Client: The target is the bacterial mRNA interferase YafQ: MCGLEYSSQFKKDFKKITKMPITDVIEVCGIISELQKSNSLAAKYVDHNLSGNWLGFKDCHIKPDLVLIYKVDSNTLKLARIGSHSDLFN
The starting design is an 87-residue minibinder: DNNFTFKEIEDALTTYLILVFDVEKDDPELAVRIIKKAIKKIKKELKEGGYKKDERKALLRLIKKYLKIATKEYKKEAKAKGILKNQ
Where do they meet?

Consultant: On a mostly helical face of the target, where Tyr6, Phe14, Ile22, Val25, Ile26, Cys29 and Ile32 form a hydrophobic patch bordered by Lys11, Glu34 and Lys37. The binder's first helix lies across it. All structures and outcomes here are computed, and none has been confirmed by experiment.

Client: What happens with E8W and L19D?

Consultant: Binder Glu8 sits near the like-charged target Glu34, while Leu19, also in the first helix, rests against target Tyr6 and Phe14. Predicted affinity falls sharply, and no reliable pose emerges. A carboxylate against aromatic rings is probably costly, though the bulky tryptophan may contribute.

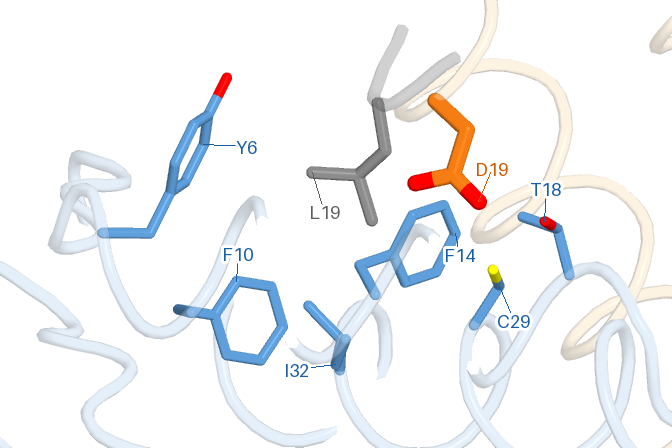
L19D laid onto the earlier pose, with the old side chain gray, the new one orange and target residues, including Tyr6 and Phe14, blue. Throughout, dashed lines are the polar contacts of just the one model drawn; the discussion ignores those that don't recur across predictions.

Client: And Y16F on its own?

Consultant: Tyr16, in the binder's first helix, contacts target Ile22, Val25, Ile26 and Cys29. Predicted affinity holds steady, so the change is not kept. Phenylalanine retains these partners except Ile26, suggesting that the ring matters more than the hydroxyl.

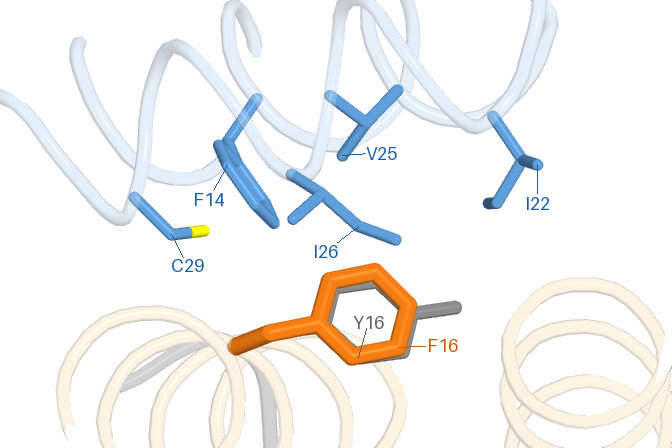
Y16F beside target Ile22, Val25, Ile26 and Cys29.

Client: How about L19G with Y51L?

Consultant: Binder Leu19 covers target Tyr6 and Phe14, whereas Tyr51, in a binder loop, has no lasting target contact. Predicted affinity falls. Glycine only grazes the two rings, although binder Val23 now reaches Phe14, and Leu51 stays clear. Lost hydrophobic packing is the likely cause.

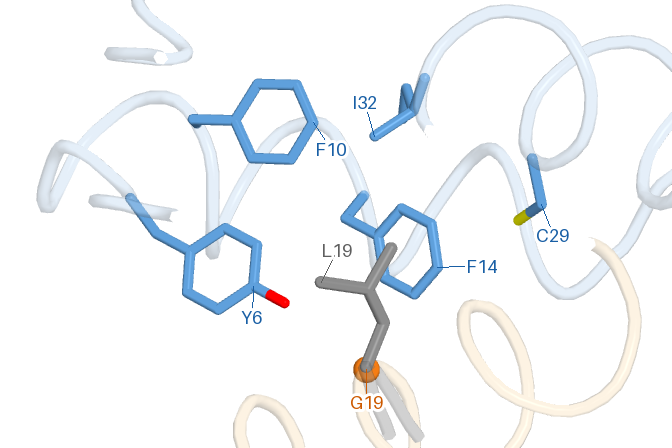
L19G with target Tyr6, Phe10 and Phe14.

Client: What if L19K accompanies Y51L?

Consultant: The same aromatic-facing leucine and uninvolved loop tyrosine are replaced. Predicted affinity falls steeply, leaving no dependable pose. Since the glycine variant also carries Y51L, the extra loss points to lysine, whose charge presumably suits this patch less than an empty space does.

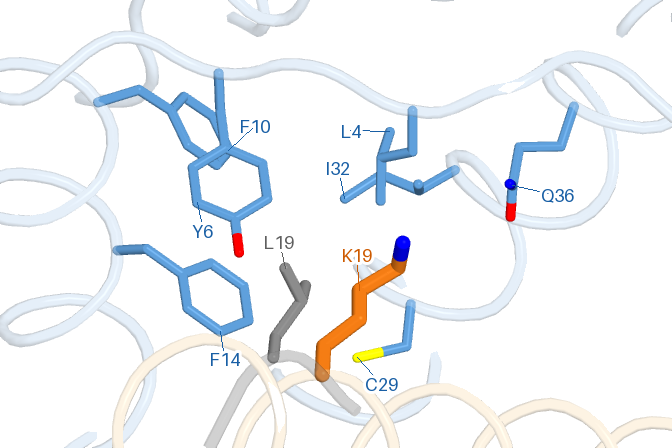
L19K among target Tyr6, Phe10, Phe14 and Ile32.

Client: What do A12V and L19P do?

Consultant: Binder Ala12 lies against target Cys29, and binder Leu19 against target Tyr6 and Phe14. There is a large fall in predicted affinity, and the binder cannot be placed with confidence. Proline may distort the first helix and valine may crowd the cysteine; their effects cannot be separated.

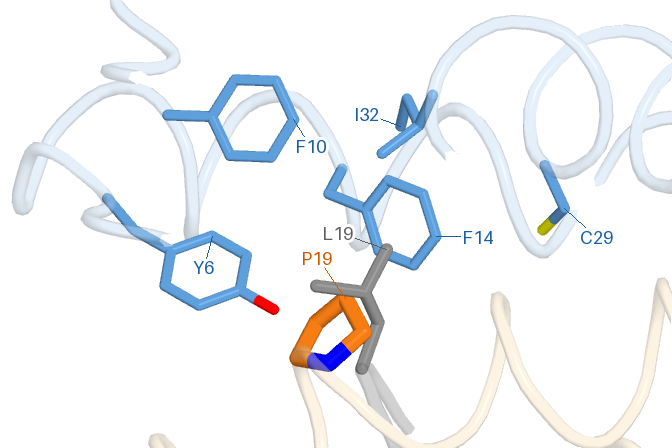
L19P near target Tyr6, Phe14 and Cys29.

Client: And N3D with Y16R?

Consultant: Binder Asn3, in the opening loop, brushes target Lys44, while binder Tyr16 covers the patch around target Val25. Predicted affinity falls a long way, with no trustworthy pose. Putting charged arginine on a nonpolar surface seems the likelier cause.

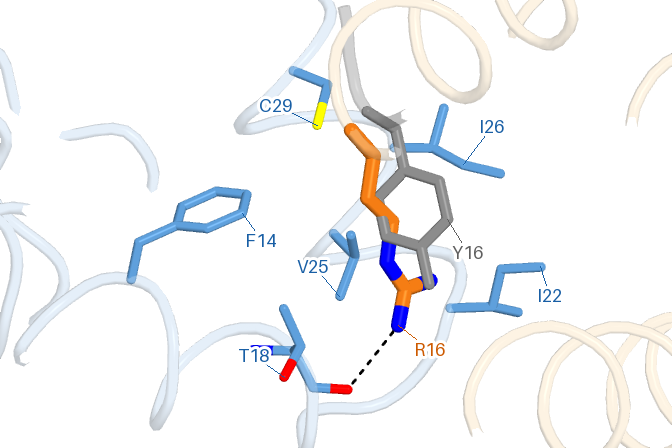
Y16R facing target Ile22, Val25, Ile26 and Cys29.

Client: How does T15N with Y51L fare?

Consultant: Thr15, in the binder's first helix, touches target Cys29 and Ile32; binder Tyr51 has no regular partner. Predicted affinity falls heavily and the pose becomes uncertain. Asparagine is more polar and lacks threonine's methyl group, which may spoil the fit there.

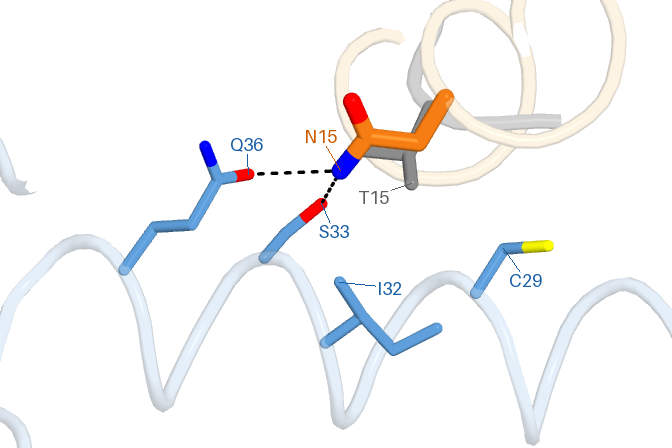
T15N alongside target Cys29, Ile32, Ser33 and Gln36.

Client: What about N2H and V20T?

Consultant: Binder Asn2 makes no persistent contact, and Val20, late in the first helix, just reaches target Phe14. Predicted affinity rises, making this the best design so far, and both changes carry forward. The new residues behave much like the old, while binder Val23 gains target Phe14 and binder Ala12 loses target Cys29. These contacts do not clearly explain the gain.

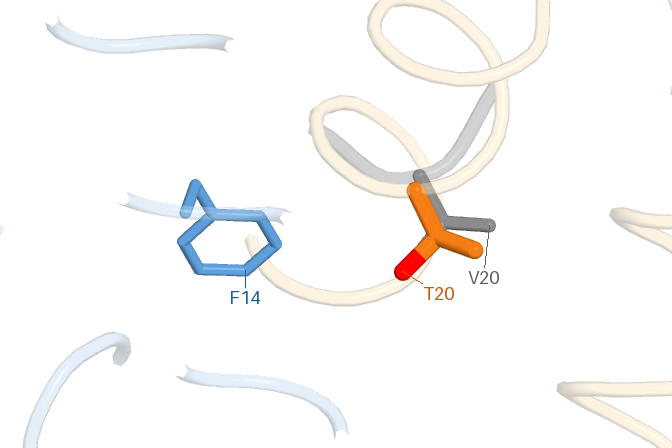
V20T next to target Phe14.

Client: From there, what does I83G do?

Consultant: Ile83 sits in the binder's tail without a stable target contact. Predicted affinity is essentially unchanged. Glycine makes no contact either, so the position probably matters little to the interface, and isoleucine stays.

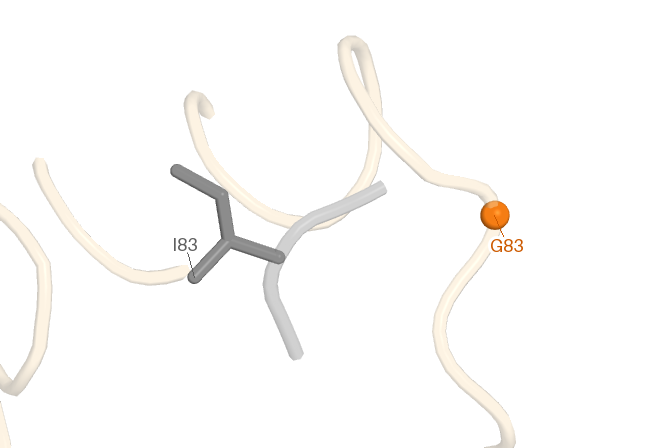
I83G with the old binder laid onto the new pose and no target residue close enough to draw.

Client: And D11N together with E24Y?

Consultant: Binder Asp11 forms a salt bridge with target Lys37, and the binder's loop residue Glu24 now only skims target Lys15. Predicted affinity stays level, and neither change is kept. Asn11 loses the bridge, while Tyr24 lies against target Lys15 and Thr18, hydrogen bonding to the latter. Loss and gain may cancel.

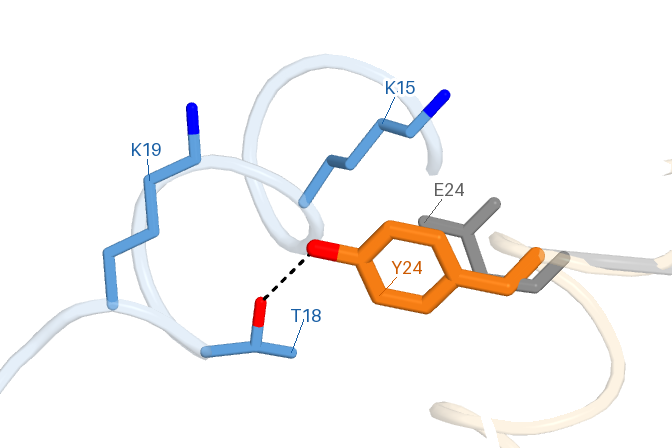
E24Y with target Lys15, Thr18 and Lys19.

Client: What comes of N3D with Y16Q?

Consultant: Binder Asn3 has no consistent partner here; binder Tyr16 spans target Ile22, Val25, Ile26 and Cys29. Predicted affinity falls sharply. Asp3 stays free, and Gln16 keeps only Val25 and Cys29. With phenylalanine tolerated, the position appears to favor an aromatic ring, although N3D accompanies both the glutamine and the arginine.

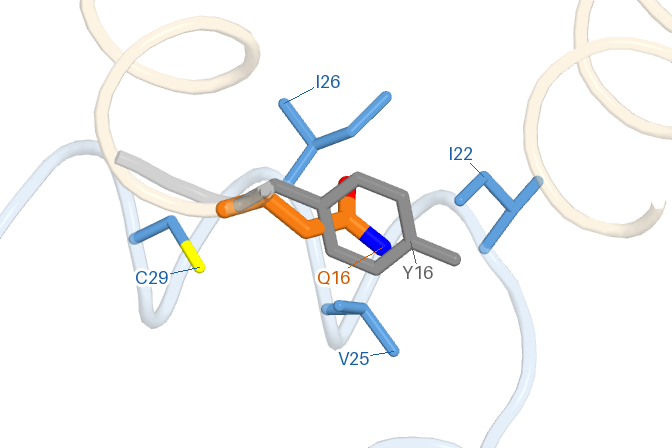
Y16Q beside target Ile22, Val25, Ile26 and Cys29.

Client: How about E55P?

Consultant: Glu55, in the binder's third helix, has no lasting contact with the target. Predicted affinity rises greatly, and this variant becomes the best design so far. Pro55 makes no contact either, but the pose shifts. Binder Phe4 and Ala12 take over target Ile26 from binder Leu13 and Tyr16, and Ala12 regains target Cys29. Proline may stiffen the start of its helix and so alter how the binder sits, though the contacts cannot establish that.

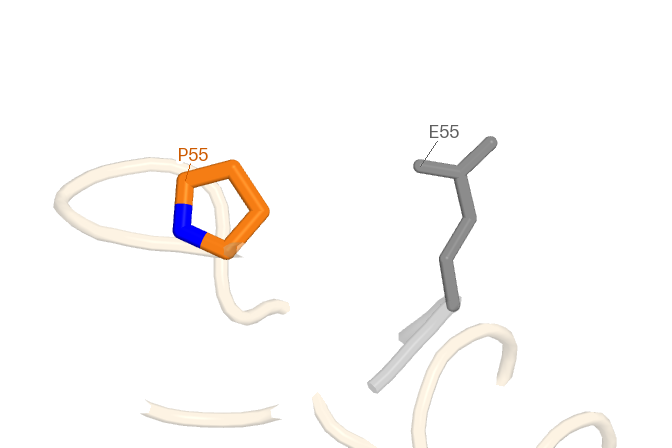
E55P with the old binder laid onto the new pose and no target residue within drawing range.

Client: What follows from E24D and I63L?

Consultant: Binder Glu24 is now free of the target, whereas Ile63, in the third helix, presses against target Ile22 and Ile26. Predicted affinity falls steeply. Neither new residue holds a contact, and the pose moves, bringing the binder's second helix onto target Ile22. Leucine is similarly hydrophobic, so isoleucine's shape may be what counts, though E24D could contribute.

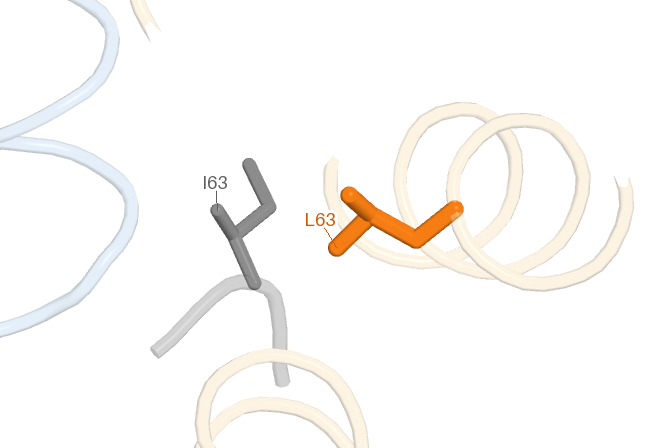
I63L with the old binder overlaid on the new pose and no target residue near enough to show.

Client: And K7D with A80K?

Consultant: Binder Lys7 and Ala80, in the first and third helices, have no regular target partners. Predicted affinity hardly moves, and the changes are dropped. The replacements find no partners either, so their charges probably face solvent.

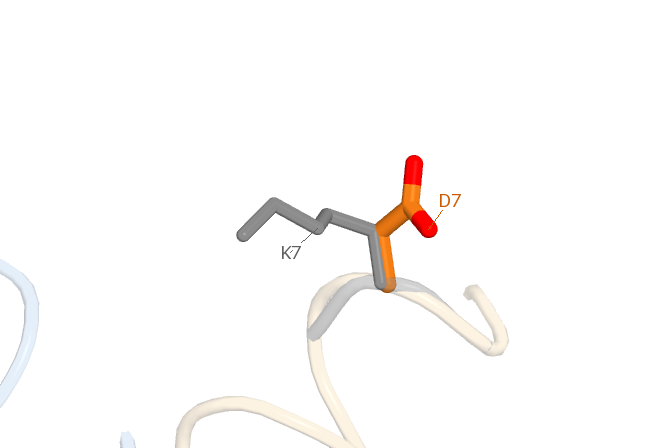
K7D, with no target residue close enough to draw.

Client: What about T15N paired with L60M?

Consultant: Binder Thr15 rests on target Cys29 and Ile32, and Leu60, in the binder's third helix, on target Ile22 and Thr23. Here predicted affinity falls. Met60 keeps the same partners, while Asn15 trades its packing for hydrogen bonds to target Ser33 and Gln36. Both T15N variants lose ground, suggesting that polar bonds do not replace threonine's fit, though neither isolates the change.

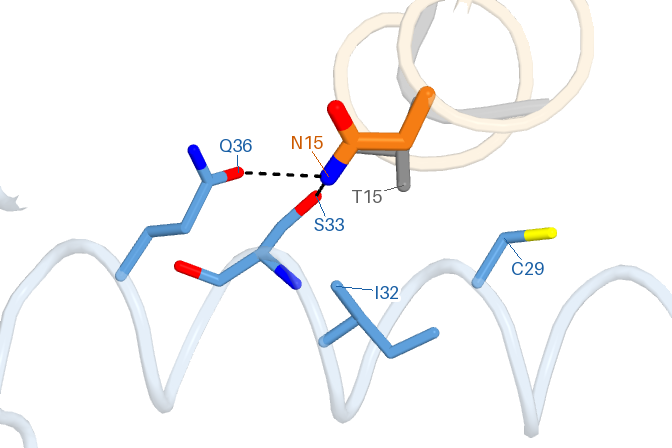
T15N among target Cys29, Ile32, Ser33 and Gln36.

Client: How do H2M and I18Y fare?

Consultant: Binder His2 grazes target Lys44, and binder Ile18 lightly meets target Leu4 and Tyr6. Predicted affinity is about the same, so neither is adopted. Met2 settles against target Thr23, while Tyr18 only brushes Tyr6. Both positions seem peripheral.

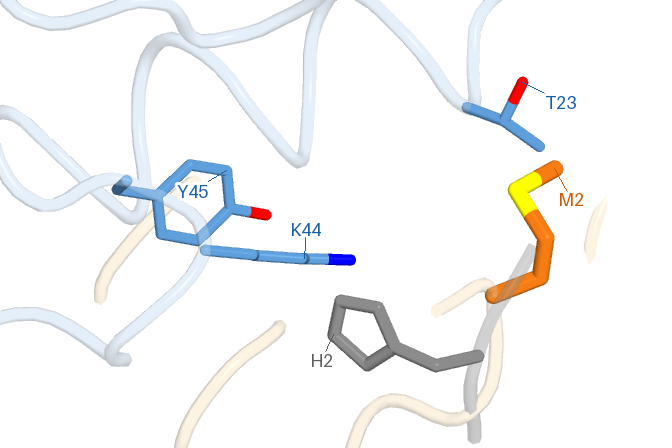
H2M with target Thr23, Lys44 and Tyr45.

Client: What do D11R and E24K do?

Consultant: Binder Asp11 pairs with target Lys37 but also lies near target Glu34; binder Glu24 is unengaged. Predicted affinity holds level, and the best design so far stands. Arg11 bridges to Glu34 and sits near Lys37, while Lys24 skims target Tyr6. Either charge at position 11 meets both attraction and repulsion, which probably explains the tie.

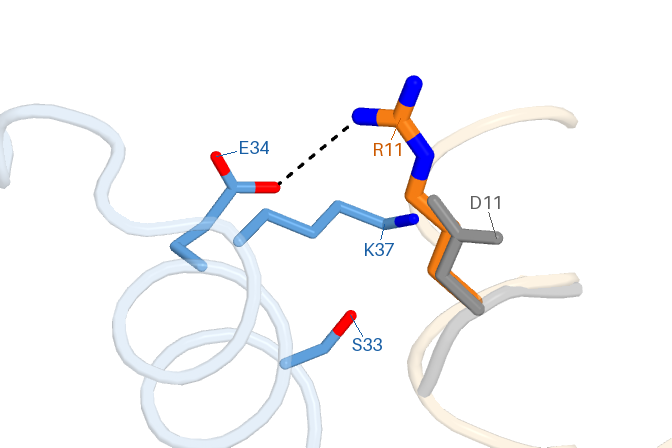
D11R beside target Ser33, Glu34 and Lys37.

Client: And F4D with R56P?

Consultant: Phe4, in the binder's opening loop, lies on target Ile26, and binder Arg56 just reaches target Thr23. Predicted affinity falls. Neither replacement keeps a contact. Uncovering Ile26 is a plausible cause, but another proline could also disturb the third helix.

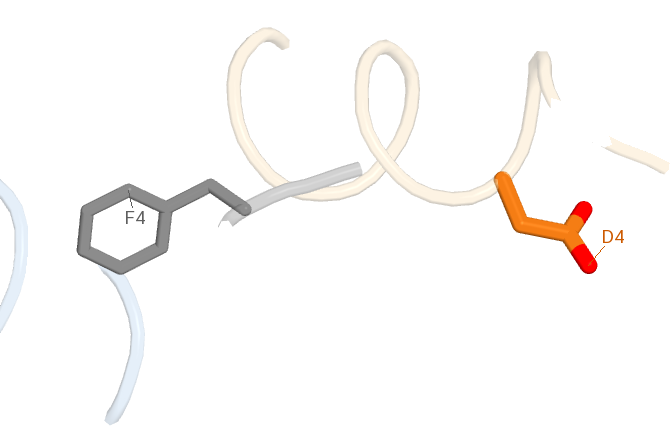
F4D with the old binder laid onto the new pose and no target residue near enough to draw.

Client: What does K64M do?

Consultant: Lys64, in the binder's third helix, makes glancing contact with target Ile22. Predicted affinity shows no real change, and lysine stays. Methionine packs more fully against Ile22, perhaps adding little because binder Leu60 and Ile63 already cover it.

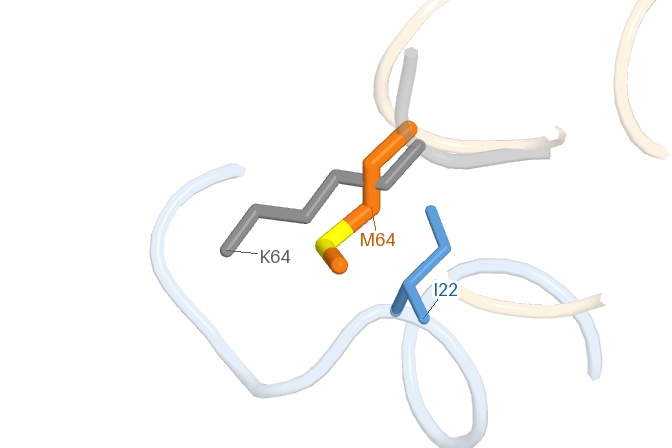
K64M next to target Ile22.

Client: Which design is best overall?

Consultant: The one carrying N2H, V20T and E55P, whose predicted affinity is far above the start and whose interface is confidently modelled: DHNFTFKEIEDALTTYLILTFDVEKDDPELAVRIIKKAIKKIKKELKEGGYKKDPRKALLRLIKKYLKIATKEYKKEAKAKGILKNQ

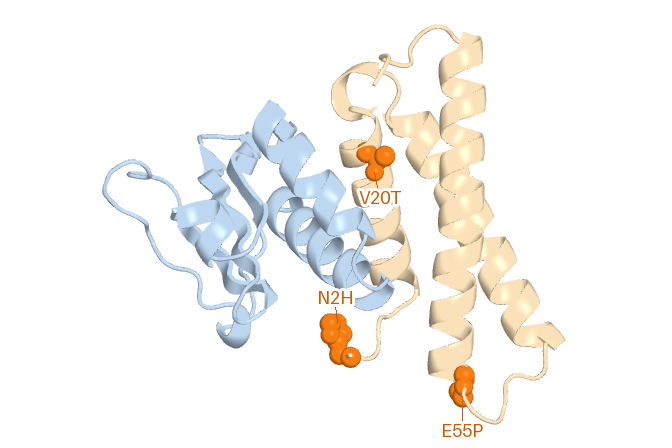
The whole final complex, with the target pale blue, the binder pale orange and the side chains that differ from the start as orange spheres.

Client: So what does this target want from a binder?

Consultant: The predictions favor a helix that lays well-fitting, largely nonpolar side chains along the hydrophobic patch. That means leucine at binder position 19 against target Tyr6, Phe10 and Phe14, an aromatic ring at 16 against target Val25 and Cys29, and threonine at 15 against target Cys29 and Ile32, with the binder's small Ala12 alongside. Binder Phe4, Leu60 and Ile63 cover target Ile22 and Ile26. At the rim, binder Asp22 bonds to target Tyr6 and Lys11, while binder positions 11 and 24 accept varied side chains.

They also favor proline at binder position 55, away from the interface, so residues that may set the pose deserve attention. They argue against charge, glycine or proline at 19, arginine or glutamine at 16, asparagine at 15, aspartate at 4 and leucine at 63, with the caution that each of these comes paired with another change.